# A nanobody against an ester cyclase

The target is an ester cyclase from Streptosporangiaceae: MSDLWAVKRQLADALNEHNLEAVLEVFSPDAVLVSPFGVAEGHEQIGWMYEQVFRSFPDFQLIVWYEATACDAPMMVEWTATGTHLGPILLPDGREMEATNRPVTFRGTCASFVEDGKIKTHREYFDQLELYTQLGLGLAEVAS

The starting nanobody is: EVQLVESGGGLVQAGGSLRLSCVASGITSDIYRMAWYRQPPGNERDWVATIGRSRTVYADSVKGRFTVSRDNAKNTLYLQMNSLEPEDTATYYCWDFFRRIWGQGTLVTVSS

Predicted complex (target, then binder):
């Protein structure tokens, strides 16, 4: 087990403890996080983004599948996230959806580039439809 | 074929205690992401608590009175309910986040 992967385990552990300070310690001060929720630069924006996750899903947890790839540059993993929708969630169209009390389980993958023992770039990919349909939303045709 | 079966419900006086069990059959993994919900008569299901690998989170209405625990060797989730109040009357359900299945429920009635 290489020290390289310790950073990813530290991140997952910090996220599972909802310890925002510990999450930010894993990222370099100028790190960039890219996700379907948007782009966050630096600790303040990254912290706000994770804080929204904890606000929406106070019982948010990750299962990380470190053995899904052999790729370590970037370090790539698959993950499953679970939670209960107990707080407001900001939708892509700018609306804030009230808590539904619905449980969710959704899957994704991420790639992390590490420099000097900290994450410099972190890219998240997940199925937003999988998430939103569990919250009671569906697809609608966009008016022309 | 996978099932969650709750048991331990019944009639109890206010201030009393009750322990619910949720047995998961057909599961071979020792990793569980589980929750307790309850449905009061005539109402929607409400979240009670979530247990994961490192954290347990409780609804404010049950904090300090209810405790969730897990015995992975027996594939069983427990809900210890103390200082019960009439408002705790509900059918209690367990939920498996990973398999996305509900149990059938067990009725708890708290009399004043």
């Amino acid at each position: 087990m290489s020290d390289l992967w310790a950073v990813k385990r530290q991140l997952a552990d910090a996220l599972n403890e909802h310890n925002l300070e510990a999450v930010l310690e894993v990222f370099s001060p100028d790190a960039v996080l890219v996700s379907p929720f948007g782009v966050a630069e630096g600790h303040e924006q990254i912290g706000w983004m994770y804080e929204q996750v904890f606000r929406s899903f106070p019982d948010f947890q990750l299962i990380v599948w470190y053995e899904a790839t052999a790729c370590d540059a970037p370090m790539m993993v698959e993950w499953t996230a679970t939670g209960t929708h107990l707080g407001p969630i900001l939708l892509p169209d700018g609306r804030e959806m009230e808590a539904t009390n619905r449980p969710v389980t959704f899957r994704g993958t991420c790639a992390s580039f590490v420099e000097d023992g900290k994450i410099k770039t972190h890219r998240e990919y997940f199925d937003q439809l999988e998430l939103y349909t569990q919250l009671g939303l569906g697809l609608a045709e966009v008016a022309s | 074929e996978v099932q969650l079966v709750e048991s331990g419900g019944g009639l109890v006086q206010a201030g009393g205690s009750l322990r619910l069990s949720c047995v998961a059959s057909g599961i071979t993994s020792d990793i569980y992401r589980m929750a307790w919900y309850r449905q009061p008569p005539g109402n929607e299901r409400d979240w009670v608590a979530t247990i994961g690998r490192s954290r347990t989170v409780y609804a404010d209405s049950v904090k300090g009175r209810f405790t969730v625990s897990r015995d992975n060797a027996k594939n069983t989730l427990y809900l210890q309910m103390n200082s019960l109040e009439p408002e705790d009357t509900a059918t209690y359900y367990c939920w498996d986040f990973f398999r996305r299945i509900w149990g059938q429920g067990t009725l708890v009635t708290v009399s004043s």

The site is mostly a stretch of the target's strands, including Q61, I63, T82 to T84 and P103 to T105, bordered by helix residue E17 and loop residues H18 and D59. The nanobody meets it with all three CDRs and some framework, and is numbered sequentially rather than by an antibody scheme. Every structure and outcome here comes from computation, not from experiment.

## CDR3 and CDR1

Trial 1 changes the starting design from F to N at position 97. This CDR3 phenylalanine rests on the target's T82, G83 and P103, and its backbone hydrogen-bonds to T105. Predicted affinity is much lower, and the model cannot place the nanobody reliably. A small amide probably cannot replace the ring's broad nonpolar contact.

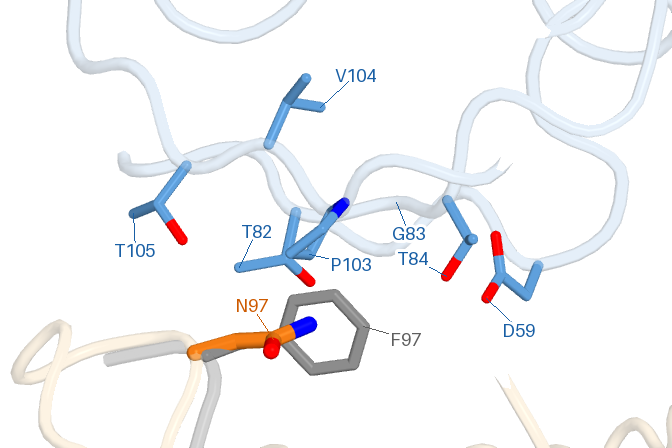
F to N at position 97 near target T82, G83 and P103, with the old side chain gray, the new one orange and target residues blue. The close-ups each come from a single predicted structure, whose polar contacts are dashed; only those that persist from model to model count as bonds in the text.

Trial 2 is Y to L at position 32, a CDR1 residue with no consistent target contact. The design is predicted to bind more tightly and becomes the running best. Leucine makes no lasting contact either, and two hydrogen bonds disappear, from binder R33 to the target's L62 backbone and from binder S54 to target E17. The contacts do not explain the gain.

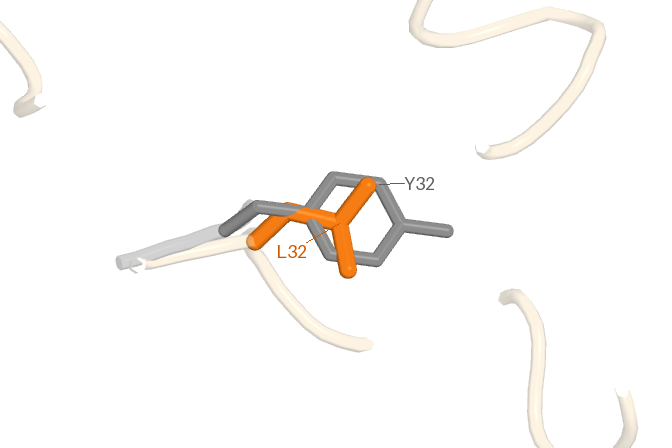
Y to L at position 32, with no target residue near enough to draw.

Trial 3 tries F to Y at position 97, adding a hydroxyl to the ring on target T82, G83 and P103. The predicted effect is strongly negative. Yet tyrosine keeps those contacts and adds hydrogen bonds to target D59 and T84. Burying the hydroxyl may cost more than these bonds return.

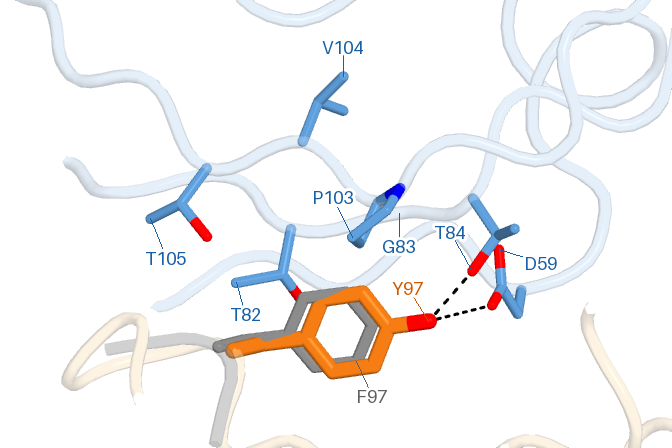
F to Y at position 97, near target D59, T82, T84 and P103.

## CDR2 and the target's loops

Trial 4 substitutes T to L at position 50, where threonine sits against target D59 and hydrogen-bonds to it. The variant is predicted to bind far worse, with no dependable binding geometry. Leucine likely crowds the carboxylate while offering it no partner.

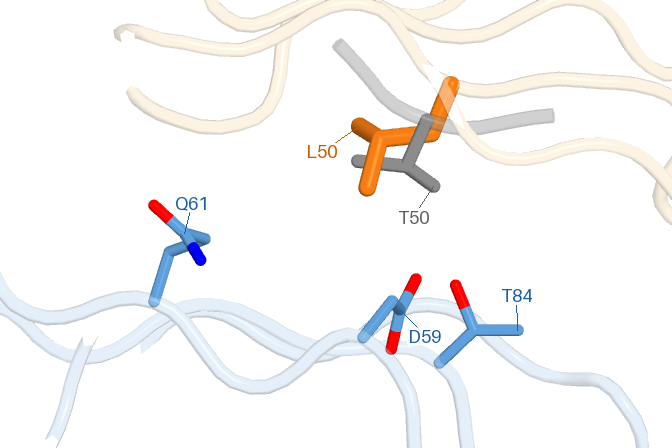
T to L at position 50, beside target D59, Q61 and T84.

In trial 5, R to Q at position 55 replaces an arginine that lies along target E17 and H18 and hydrogen-bonds to H18. Predicted affinity is lower. Glutamine trades these contacts for a hydrogen bond to the target's N16 backbone, and probably lacks the reach and charge that suit E17's surroundings.

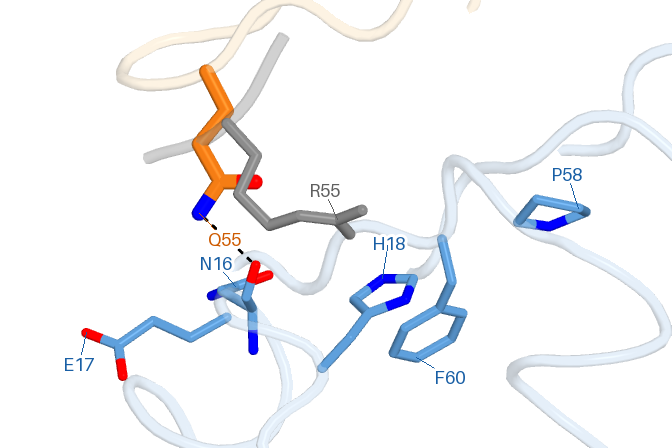
R to Q at position 55, near target N16, E17 and H18.

## CDR3 at P103

Trial 6 makes the substitution F to S at position 97, taking the ring off target T82, G83 and P103. The design is predicted to bind much more weakly, and no convincing complex forms. As with asparagine, a small polar residue presumably leaves this patch uncovered.

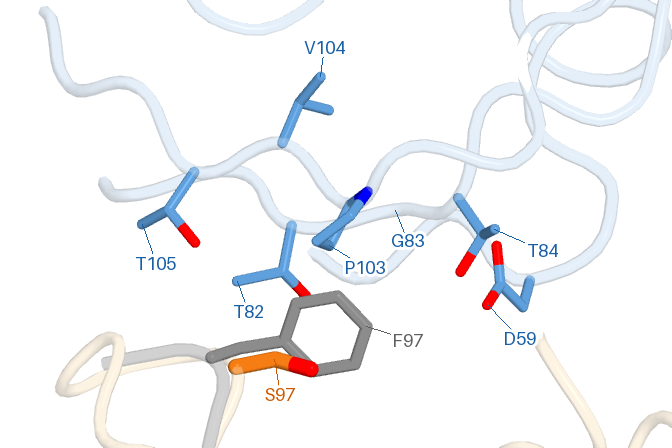
F to S at position 97, opposite target T82, G83 and P103.

Trial 7 is W to L at position 95, whose indole lies against target P103. Predicted affinity is far lower, and the nanobody's placement becomes uncertain. Proline stacks well on aromatic faces, which may be what leucine fails to supply.

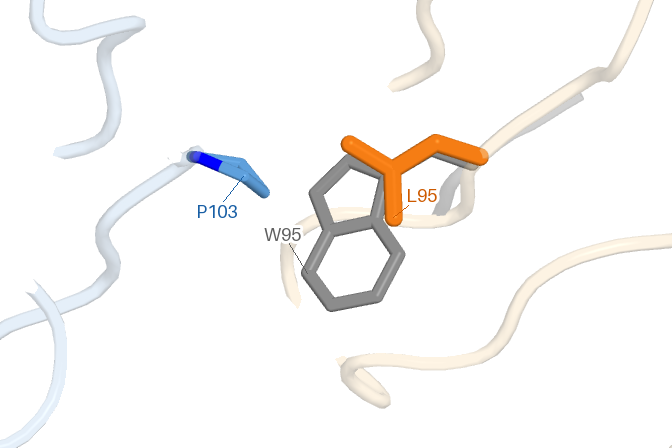
W to L at position 95, next to target P103.

## Around H18, Q61 and P103

Trial 8 tests R to M at position 55, again replacing the arginine on target E17 and H18. The predicted effect is negative. Methionine touches H18 and Q61 but loses both the E17 contact and the hydrogen bond. With glutamine also falling short, the charged guanidinium seems to matter, beyond length alone.

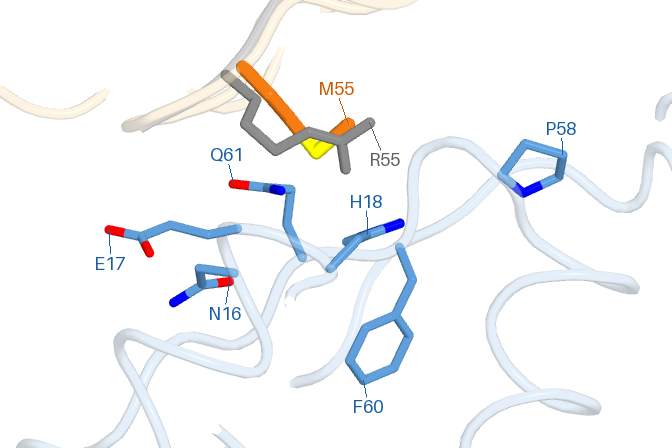
R to M at position 55, near target E17, H18 and Q61.

Trial 9 changes R to H at position 53, which hydrogen-bonds to target Q61 through its backbone. Predicted affinity is essentially unchanged, and the running best stands. Histidine only grazes Q61, suggesting that neither the bond nor the arginine contributes much.

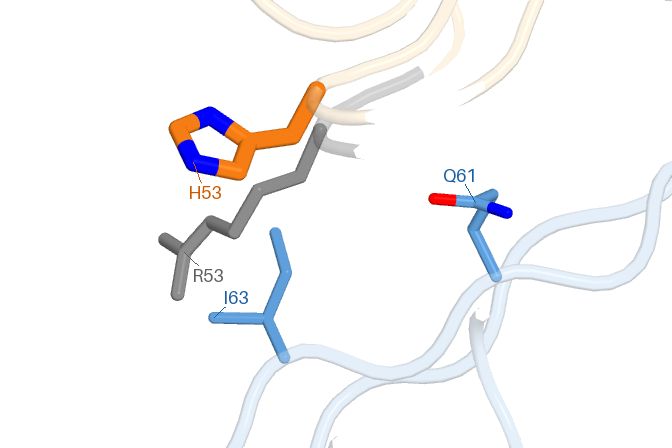
R to H at position 53, beside target Q61 and I63.

Trial 10 puts a different ring against target P103, with W to Y at position 95. The predicted effect is neutral, so tryptophan stays. Tyrosine keeps the proline contact, while binder Y37 now touches target T84 and binder R100 hydrogen-bonds to the T105 backbone. Set beside the leucine result, this points to a need for an aromatic face.

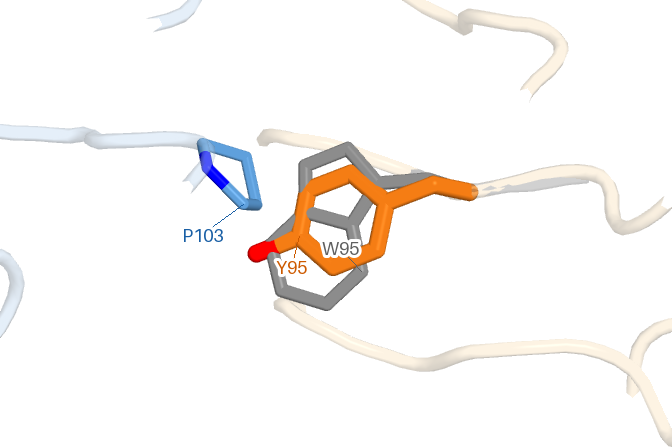
W to Y at position 95, against target P103.

## From D59 to I63

Trial 11 is V to K at position 57, where valine leans on target D59. The variant is predicted to bind much worse, and the model finds no trustworthy arrangement. Lysine beside aspartate looks attractive on paper, but a long, charged chain may not fit where compact valine does.

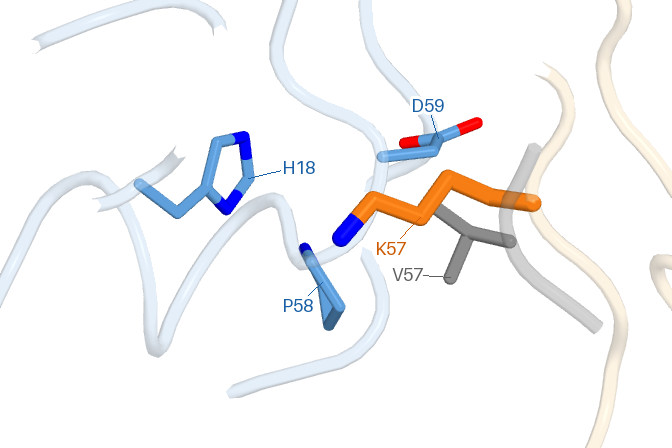
V to K at position 57, near target H18, P58 and D59.

Trial 12 substitutes F to I at position 98, a CDR3 residue touching target I63. Predicted affinity is higher, and this joins L32 in the running best. Isoleucine keeps the I63 contact, perhaps with a better fit. Binder R100 also moves away from the like-charged target R107, but that happens without benefit in trials 8 and 9, so it is a doubtful explanation.

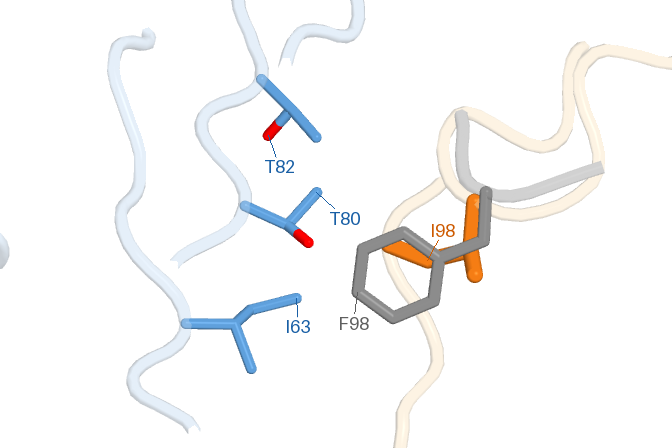
F to I at position 98, near target I63, T80 and T82.

Trial 13 tries G to T at position 52, where glycine just brushes target Q61. The design is predicted to bind more weakly. Threonine contacts Q61 and hydrogen-bonds to it, but binder R55 loses its E17 contact and its bond to H18. The added side chain probably shifts CDR2.

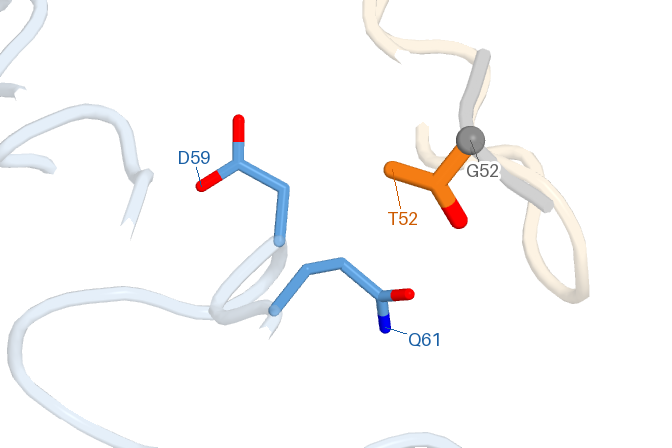
G to T at position 52, beside target D59 and Q61.

In trial 14, T to Y at position 50 replaces the threonine bonded to target D59. The predicted effect is strongly negative, leaving no reliable docking. Tyrosine has a hydroxyl but fares badly like leucine, so space here is likely tight.

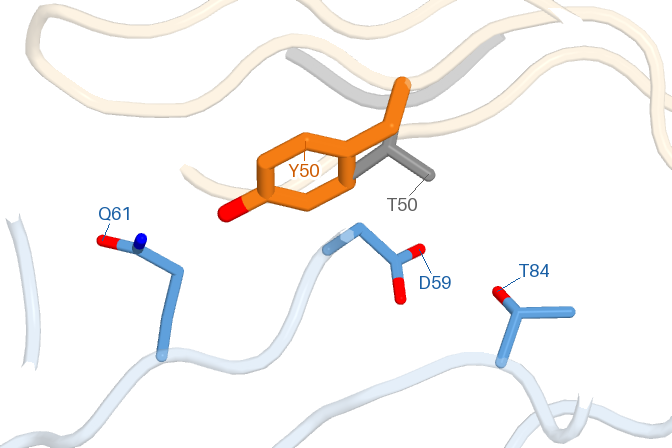
T to Y at position 50, near target D59, Q61 and T84.

## CDR1 over Q61 and I63

Trial 15 is R to K at position 33, whose arginine hydrogen-bonds to target Q61 and lies on I63. The variant is predicted to bind worse. Lysine touches Q61 and T82, and hydrogen-bonds to T82 and the D59 backbone. Binder L32 reaches target I63, while binder R55 loses its bond to H18. The new bonds may not repay the cost of tucking a charge into the interface.

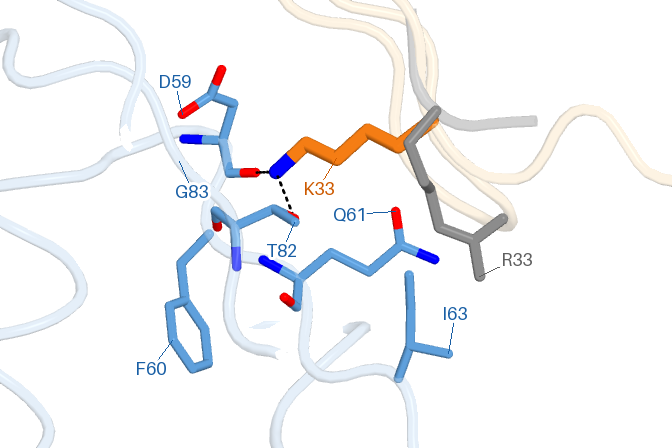
R to K at position 33, among target D59, Q61, I63 and T82.

Trial 16 changes R to V at position 33, removing the same arginine from target Q61 and I63. Predicted affinity is higher, making this the running best. Valine nestles against both residues without a hydrogen bond. Binder L32 now meets target W65 and binder R53 meets I63, although binder I98 leaves I63. A compact, uncharged side chain plausibly lets the surfaces settle together.

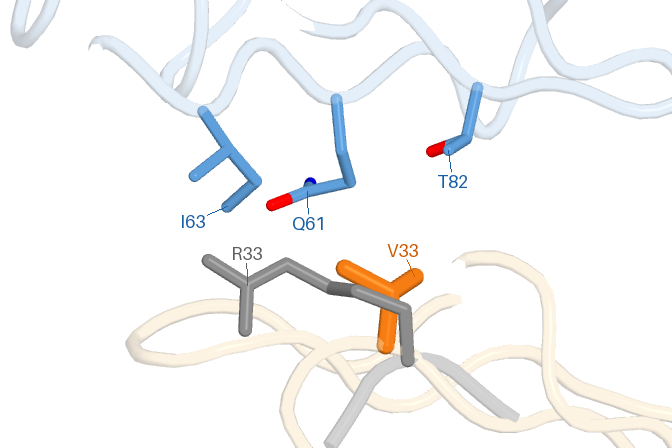
R to V at position 33, near target Q61, I63 and T82.

## What the target wants

The best design overall carries L32, V33 and I98, has a confidently modelled interface, and is predicted to bind far more tightly than the start: EVQLVESGGGLVQAGGSLRLSCVASGITSDILVMAWYRQPPGNERDWVATIGRSRTVYADSVKGRFTVSRDNAKNTLYLQMNSLEPEDTATYYCWDFIRRIWGQGTLVTVSS

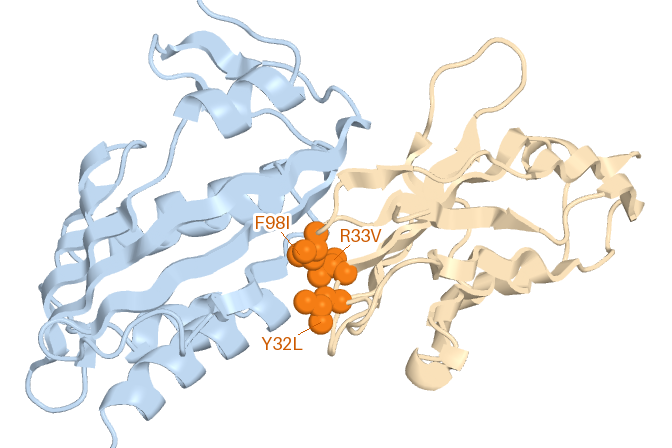
The final complex, with the target pale blue, the binder pale orange and the changed side chains as orange spheres.

The predictions favor phenylalanine at binder position 97, over target T82, G83 and P103, and an aromatic ring at 95 against P103. Around target D59 they favor small residues, threonine at 50 and valine at 57, with glycine at 52 nearby. Binder 55 does best as arginine beside target E17 and H18, while 53 tolerates histidine. Toward target Q61, I63 and W65, aliphatic side chains at binder 32, 33 and 98 are preferred. Framework Y37 and W47 also contact the target but are untested.

The predictions argue against polar groups at 97, bulk at 50, lysine at 33 or 57, and chasing hydrogen bonds for their own sake, since several substitutions that make new ones lower predicted affinity.